Side-chain changes in a minibinder against a tick lipocalin

The target is a lipocalin, or possibly one domain of it, from ticks of the subfamily Rhipicephalinae. The site spans several strands and nearby loops rich in aromatic and basic side chains.

Target sequence: MSLQTFILVLGIFIRVNEAANPNILEALNTTERIYVYSTSQSIANNSCAYYRYYNISCPHYYCFYNVRYYSLDETGQKKKGQWHYGELQDPCRRANYTNNACLLRMDTSNFSVTQKVDEPERRVLMSWNKQAGCGVFVRLDRDKKVGCEVHVRHSTLKKNDSIYCDDDFKKYCEDDTRILQYTANCT

Starting binder, 63 residues: MDAEKLIEEILSIAKELSKYLDKEEVMIIVQLLFAALLEDEDDDEELFKAFQELMKRFEEMMQ

Computed backbone of the complex, before any changes:
Amino acid sequence: MSLQTFILVLGIFIRVNEAANPNILEALNTTERIYVYSTSQSIANNSCAYYRYYNISCPHYYCFYNVRYYSLDETGQKKKGQWHYGELQDPCRRANYTNNACLLRMDTSNFSVTQKVDEPERRVLMSWNKQAGCGVFVRLDRDKKVGCEVHVRHSTLKKNDSIYCDDDFKKYCEDDTRILQYTANCT
Amino acid sequence: MDAEKLIEEILSIAKELSKYLDKEEVMIIVQLLFAALLEDEDDDEELFKAFQELMKRFEEMMQ
Repeated sequence: MSLQTFILVLGIFIRVNEAANPNILEALNTTERIYVYSTSQSIANNSCAYYRYYNISCPHYYCFYNVRYYSLDETGQKKKGQWHYGELQDPCRRANYTNNACLLRMDTSNFSVTQKVDEPERRVLMSWNKQAGCGVFVRLDRDKKVGCEVHVRHSTLKKNDSIYCDDDFKKYCEDDTRILQYTANCT
Repeated sequence: MDAEKLIEEILSIAKELSKYLDKEEVMIIVQLLFAALLEDEDDDEELFKAFQELMKRFEEMMQ
């Protein structure tokens, strides 16, 4: 890992955050696995994908988030976990989403000395259902909507109901075909 | 890798940095050091437990 990478991350911390609806801090405030349960067909399949939140830290006017993602490869074997980190923006700094919070991912790889510059991706929280433990994110590639993801807390998946946040998905993802990424064998 | 030894090393760095940075700035560095040094840990539950232990001791140190 390079010291220059640390200096660049630290330099991002001077930004202003404002509250938005729905509440992304509440959605992420859990120690359980959060599964990317289903996605729009336009989003690449990522079987049994889930993440854990490690922390959110907001010095001054900047919020840094850090999570670790896990999934299976094409043969059904567990892939090496990947750190996803970047800026939590509340409100999101994108046109058409100023009433929402989002996660701006800054790096899709580890902190190895061979620094990679990845394209930023953004997940905008469009809905959060606290009672159900699920929410809908819109995926953006820069400013372009790629599709949607339904994120579901592990404890919610104990029910024998395979449809979570369906109404919200239809509301924010309109005619997108919903692809299931989770099966009972994922656990 | 010995998670306890790595946690102690990270906390030693955090203590020195706390002379120059506030707690939340040091916390981000601690998270990034943890991510870099424990990148190869395959066990999700063990990694998460190690992080929780690191953060617990970090909070105690910063008291």

The binder meets this site with helix 2, helix 3 and the loop between them. All structures and outcomes here are computed predictions, and none has been checked by experiment. Each trial is compared with the parent, the best design so far, and only improvements are carried forward.

Trial 1. With I to M at position 28, the predicted interaction with the target is preserved. On helix 2, isoleucine rests against target S57, P59 and F64, while methionine keeps only F64. The lost contacts seem dispensable, but without a gain the parent stays.

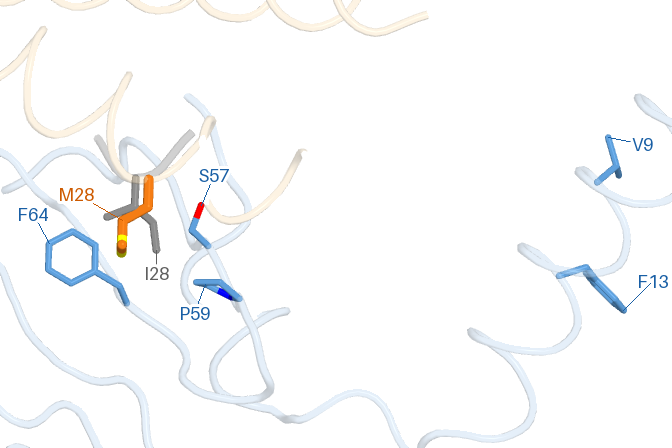
I to M at position 28, with the old side chain gray, the new one orange and target residues, including S57, P59 and F64, blue. Here and below, any dashes link polar atoms that lie close in one sampled model; the description keeps to bonds found in a majority of the models.

Trial 2. I'd call L to F at position 32 plus F to L at position 51 a heavy loser for predicted binding. In the parent, L32 touches target F64 and F111, and F51 touches target Y54 and N55. The variant cannot be placed reliably, so no new contacts explain the loss.

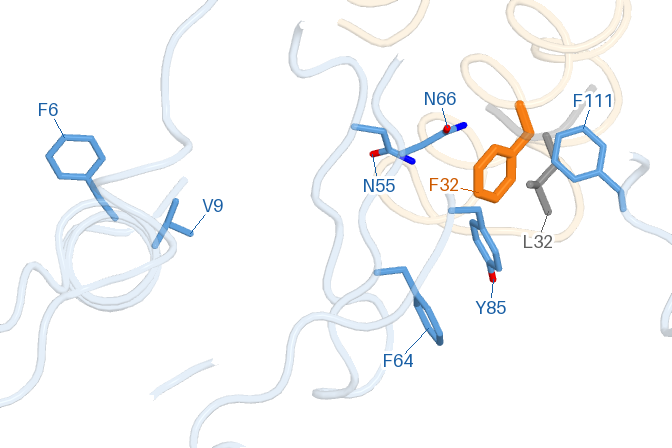
L to F at position 32, near target F64 and F111.

Trial 3. For L to T at position 47, predicted affinity is far lower than the parent's. This helix 3 leucine lies against target Y54, R68 and W83, whereas threonine reaches only Y54. A small polar side chain probably leaves this patch underfilled.

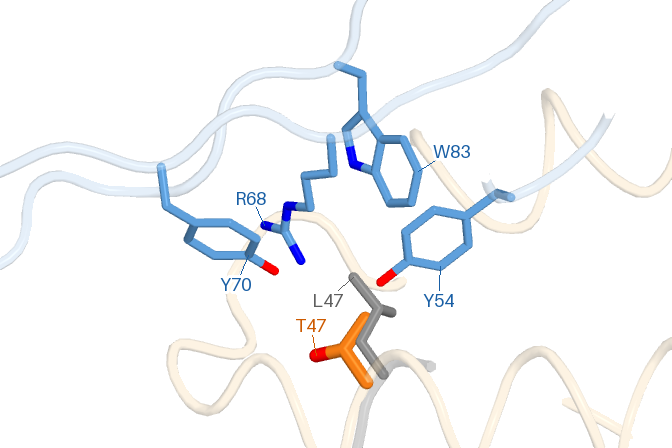
L to T at position 47, near target Y54, R68 and W83.

Trial 4. With L to A at position 33 and L to V at position 47, the modelled interface binds far worse. Position 33 has no lasting target contact either way. Valine keeps target Y54 and W83 but loses R68, suggesting that reach matters, although the alanine may also contribute.

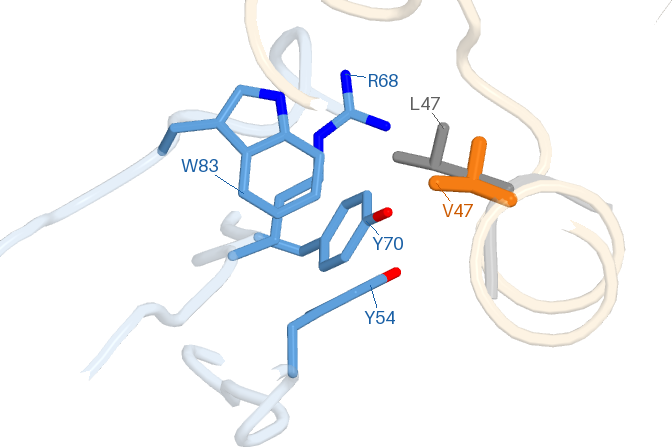
L to V at position 47, near target Y54, R68 and W83.

Trial 5. E to V at position 24 with M to I at position 27 is likely a setback. Valine still touches target P59 but cannot make glutamate's hydrogen bond to the target C58 backbone, a plausible cost. Position 27 only grazes target N55 and S57 in either form.

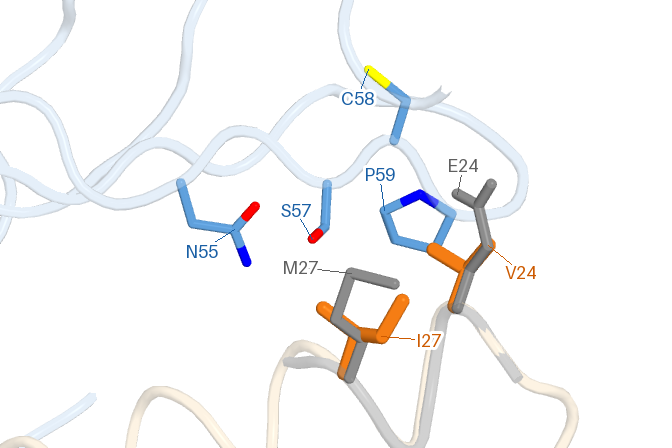
E to V at position 24 and M to I at position 27, near target S57, C58 and P59, with the old binder overlaid on the new pose.

Trial 6. Incorporating A to W at position 36 is predicted to leave affinity about the same. Neither side chain steadily engages the target from this spot on helix 2, so the added bulk apparently goes unused.

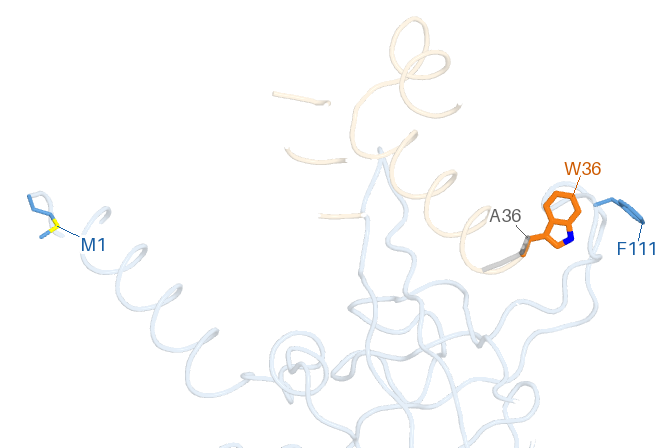
A to W at position 36, with target M1 and F111.

Trial 7. With F to Q at position 48, the predicted interaction is weakened. The helix 3 phenylalanine lies against target T31, R52 and Y54. Glutamine offers only a hydrogen bond to Y54, apparently a poor substitute for the ring's broad surface.

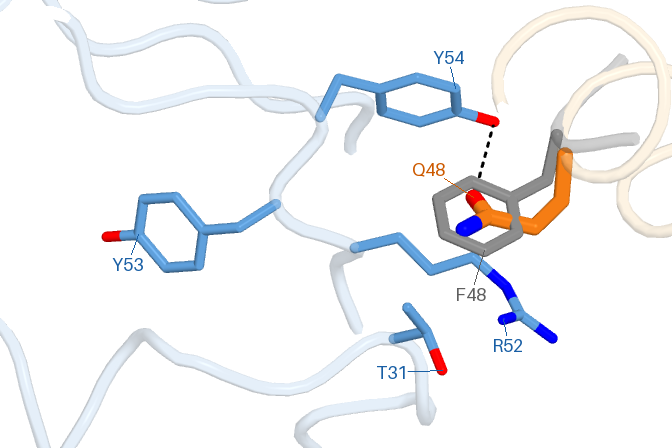
F to Q at position 48, near target T31, R52 and Y54.

Trial 8. I'd call Q to Y at position 31 plus A to V at position 36 neutral for predicted binding. Tyrosine trades target F64 for N66 and W83, and valine reaches target F111. Binder I28 and L32 also leave F64, so gains and losses may cancel.

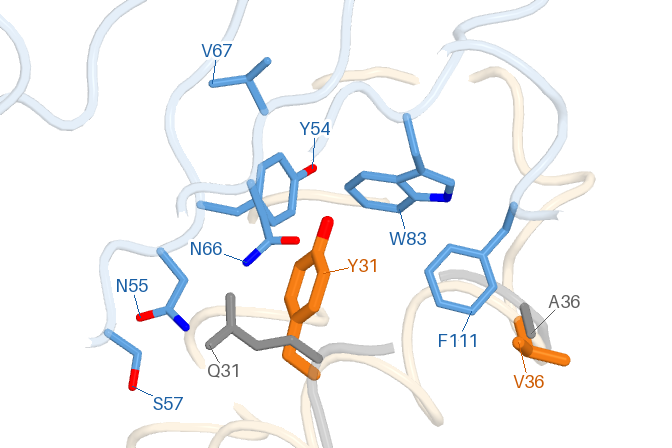
Q to Y at position 31 and A to V at position 36, near target N66, W83 and F111.

Trial 9. For E to D at position 39 with L to Y at position 47, predicted affinity is lower. Tyrosine keeps leucine's partners. In the loop, the shorter aspartate retains a salt bridge to target K80 but loses R68 and W83. Either change could be responsible.

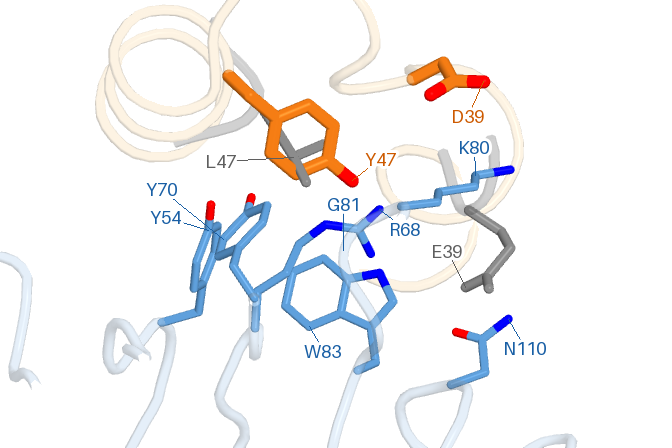
E to D at position 39 and L to Y at position 47, near target Y54, R68, K80 and W83.

Trial 10. With I to M at position 28 and A to M at position 35, the modelled interface binds better, and both changes enter the parent. Alanine touches only target W83, while M35 also spreads onto target N66 and Y85 and keeps the backbone hydrogen bond to W83. Binder M28 again touches only target F64. Since that change alone is neutral, the gain probably comes from M35, whose flexible side chain suits aromatic surfaces.

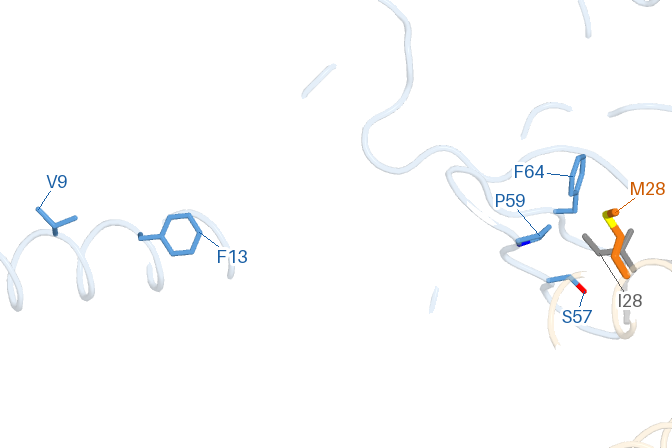
I to M at position 28, near target S57, P59 and F64.

Trial 11. E to R at position 41 with Q to F at position 52 is likely a major setback. Arginine keeps the backbone hydrogen bond to target R68, and phenylalanine meets target Y54 where glutamine only brushes T31. However, the binder shifts and helix 2 loses contacts with target C58, H60 and F64, which may explain the drop.

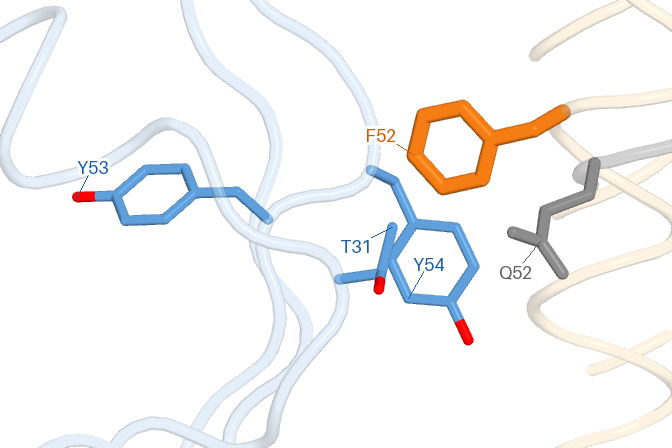
Q to F at position 52, near target T31, Y53 and Y54.

Trial 12. Incorporating F to Y at position 34 and F to I at position 51 is predicted to reduce affinity sharply. Tyrosine keeps target W83 and adds a hydrogen bond to N66, while isoleucine keeps target Y54 and swaps N55 for W83. Binder E24 and F48 lose hydrogen bonds, but the contacts hardly explain so large a fall.

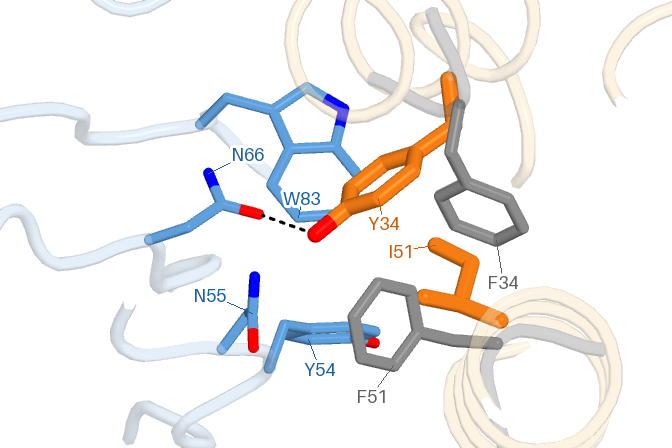
F to Y at position 34 and F to I at position 51, near target Y54, N55, N66 and W83.

Trial 13. With M to W at position 35 and F to W at position 51, the predicted interaction is weakened. Binder W35 exchanges target N66 for T108 and loses the backbone hydrogen bond to W83. Binder W51 keeps its packing and adds a hydrogen bond to the target Y54 backbone. One or both rings may be too bulky.

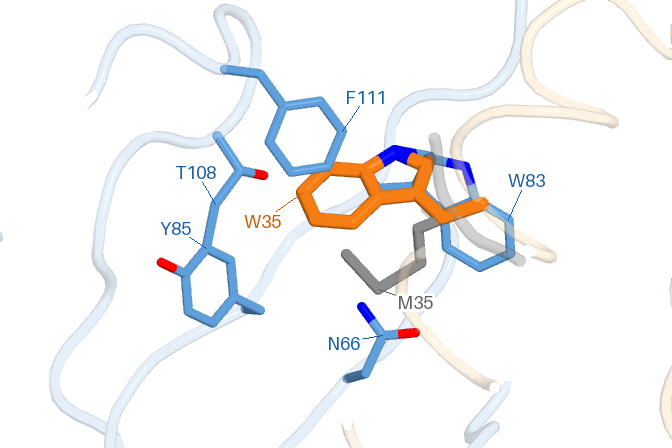
M to W at position 35, near target N66, W83, Y85 and T108.

Trial 14. I'd call E to P at position 39 plus L to E at position 47 a heavy loser for predicted binding. Proline gives up target R68 and K80. The new glutamate pairs with target R68 and hydrogen bonds to Y70, but leucine's packing disappears. These polar gains apparently cannot cover the losses.

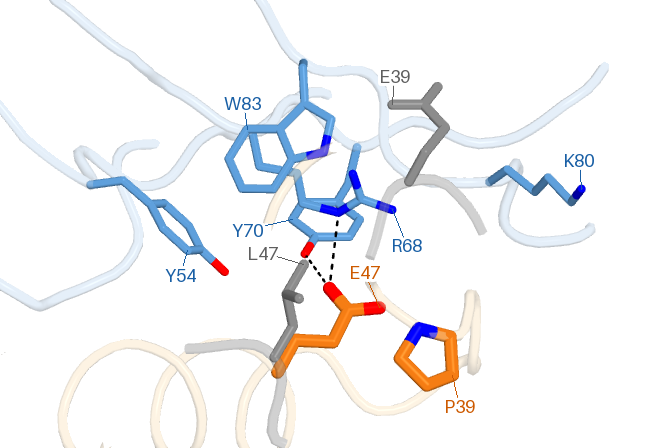
E to P at position 39 and L to E at position 47, near target R68, Y70 and K80.

Trial 15. For Q to R at position 31, predicted affinity is lower. Glutamine hydrogen bonds to target S57 and N66, whereas arginine bonds to N55 instead. Binder E24 and E25 also lose hydrogen bonds, suggesting that the long, charged side chain unsettles helix 2 on the target.

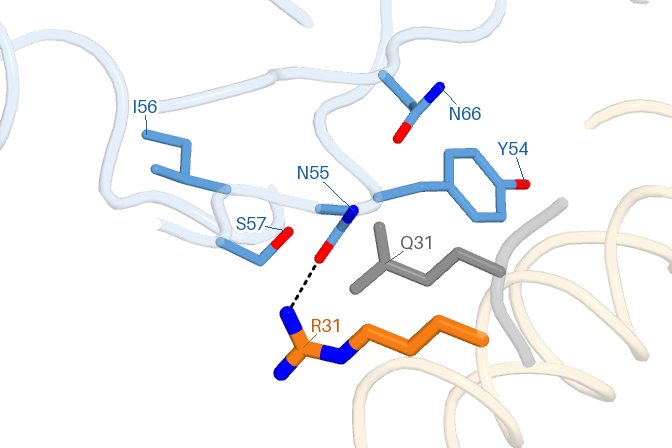
Q to R at position 31, near target N55, S57 and N66.

Trial 16. With E to M at position 24 and F to E at position 51, the modelled interface binds far worse. Methionine loses the hydrogen bond to the target C58 backbone. Glutamate loses target N55 and puts a charge against Y54 in place of a ring. Both could be costly.

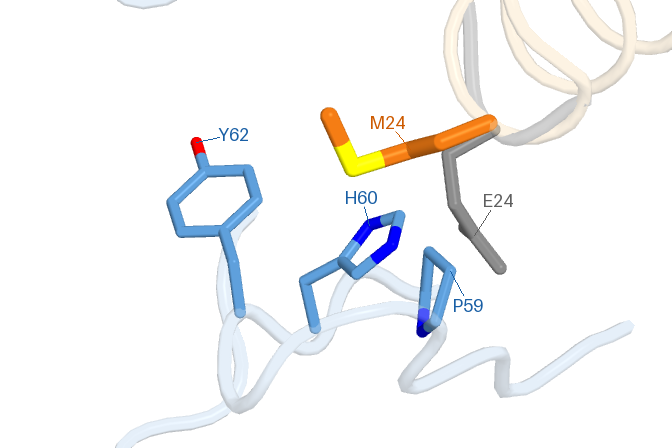
E to M at position 24, near target P59, H60 and Y62, with the old binder overlaid on the new pose.

Trial 17. E to D at position 41 is likely a setback. This loop residue loses its backbone hydrogen bond to target R68 and now only skims it. Because the charge is unchanged, aspartate may act by altering the loop's shape.

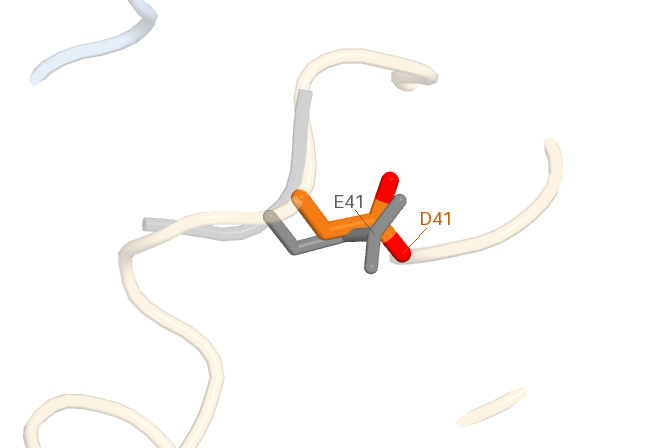
E to D at position 41, with no target residue close enough to draw.

Trial 18. Incorporating D to E at position 44 is predicted to boost affinity, and the change is kept. On helix 3, glutamate preserves aspartate's salt bridges to target R33 and R52 and its contacts with Y50 and Y70, and adds a salt bridge to target K78. The extra methylene probably supplies the reach. Binder Q31, L32 and M35 also gain contact with target F64.

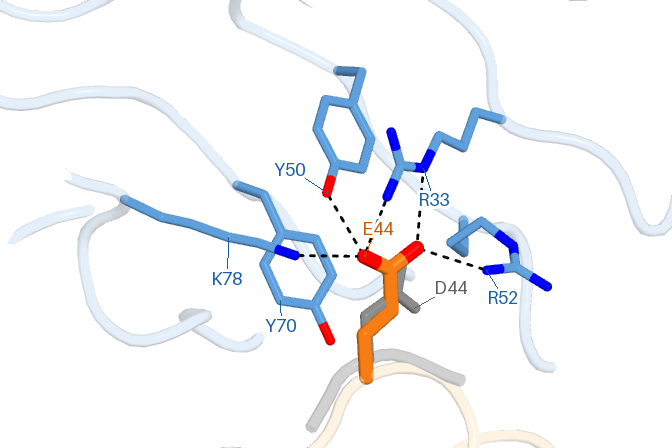
D to E at position 44, among target R33, Y50, R52, Y70 and K78.

The best design carries I to M at position 28, A to M at position 35 and D to E at position 44. It is predicted to bind far better than the start, with a confidently modelled interface.

Final binder: MDAEKLIEEILSIAKELSKYLDKEEVMMIVQLLFMALLEDEDDEEELFKAFQELMKRFEEMMQ

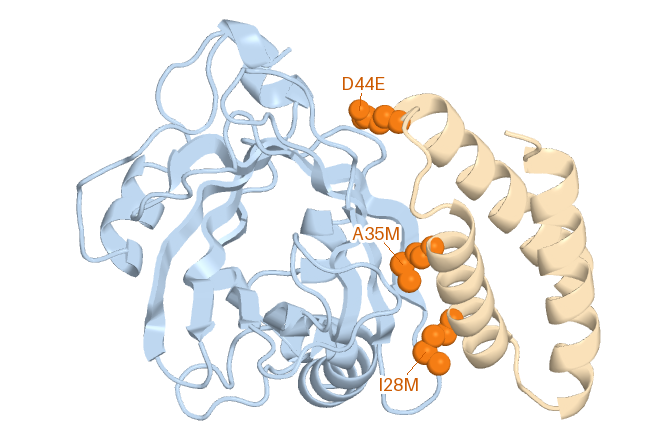
The final complex, with the target pale blue, the binder pale orange and side chains that differ from the start as orange spheres.

Against this target, the predictions favor hydrophobic side chains over the aromatic strands: methionine at binder position 35 against target W83 and Y85, and leucine at 47 and phenylalanine at 48 around target Y54. Phenylalanine at 51 also looks worth keeping, although every replacement comes with a second change. Among the binder's polar positions, they favor glutamate at 44 for the target's basic cluster, glutamine at 31 for hydrogen bonding, glutamate over aspartate at 41 and, less certainly, glutamates at 24 and 39. Positions 28 and 36 appear tolerant of the changes tried. The predictions argue against small or polar residues at 47, losing the ring at 48 and arginine at 31, even when such changes bring new hydrogen bonds.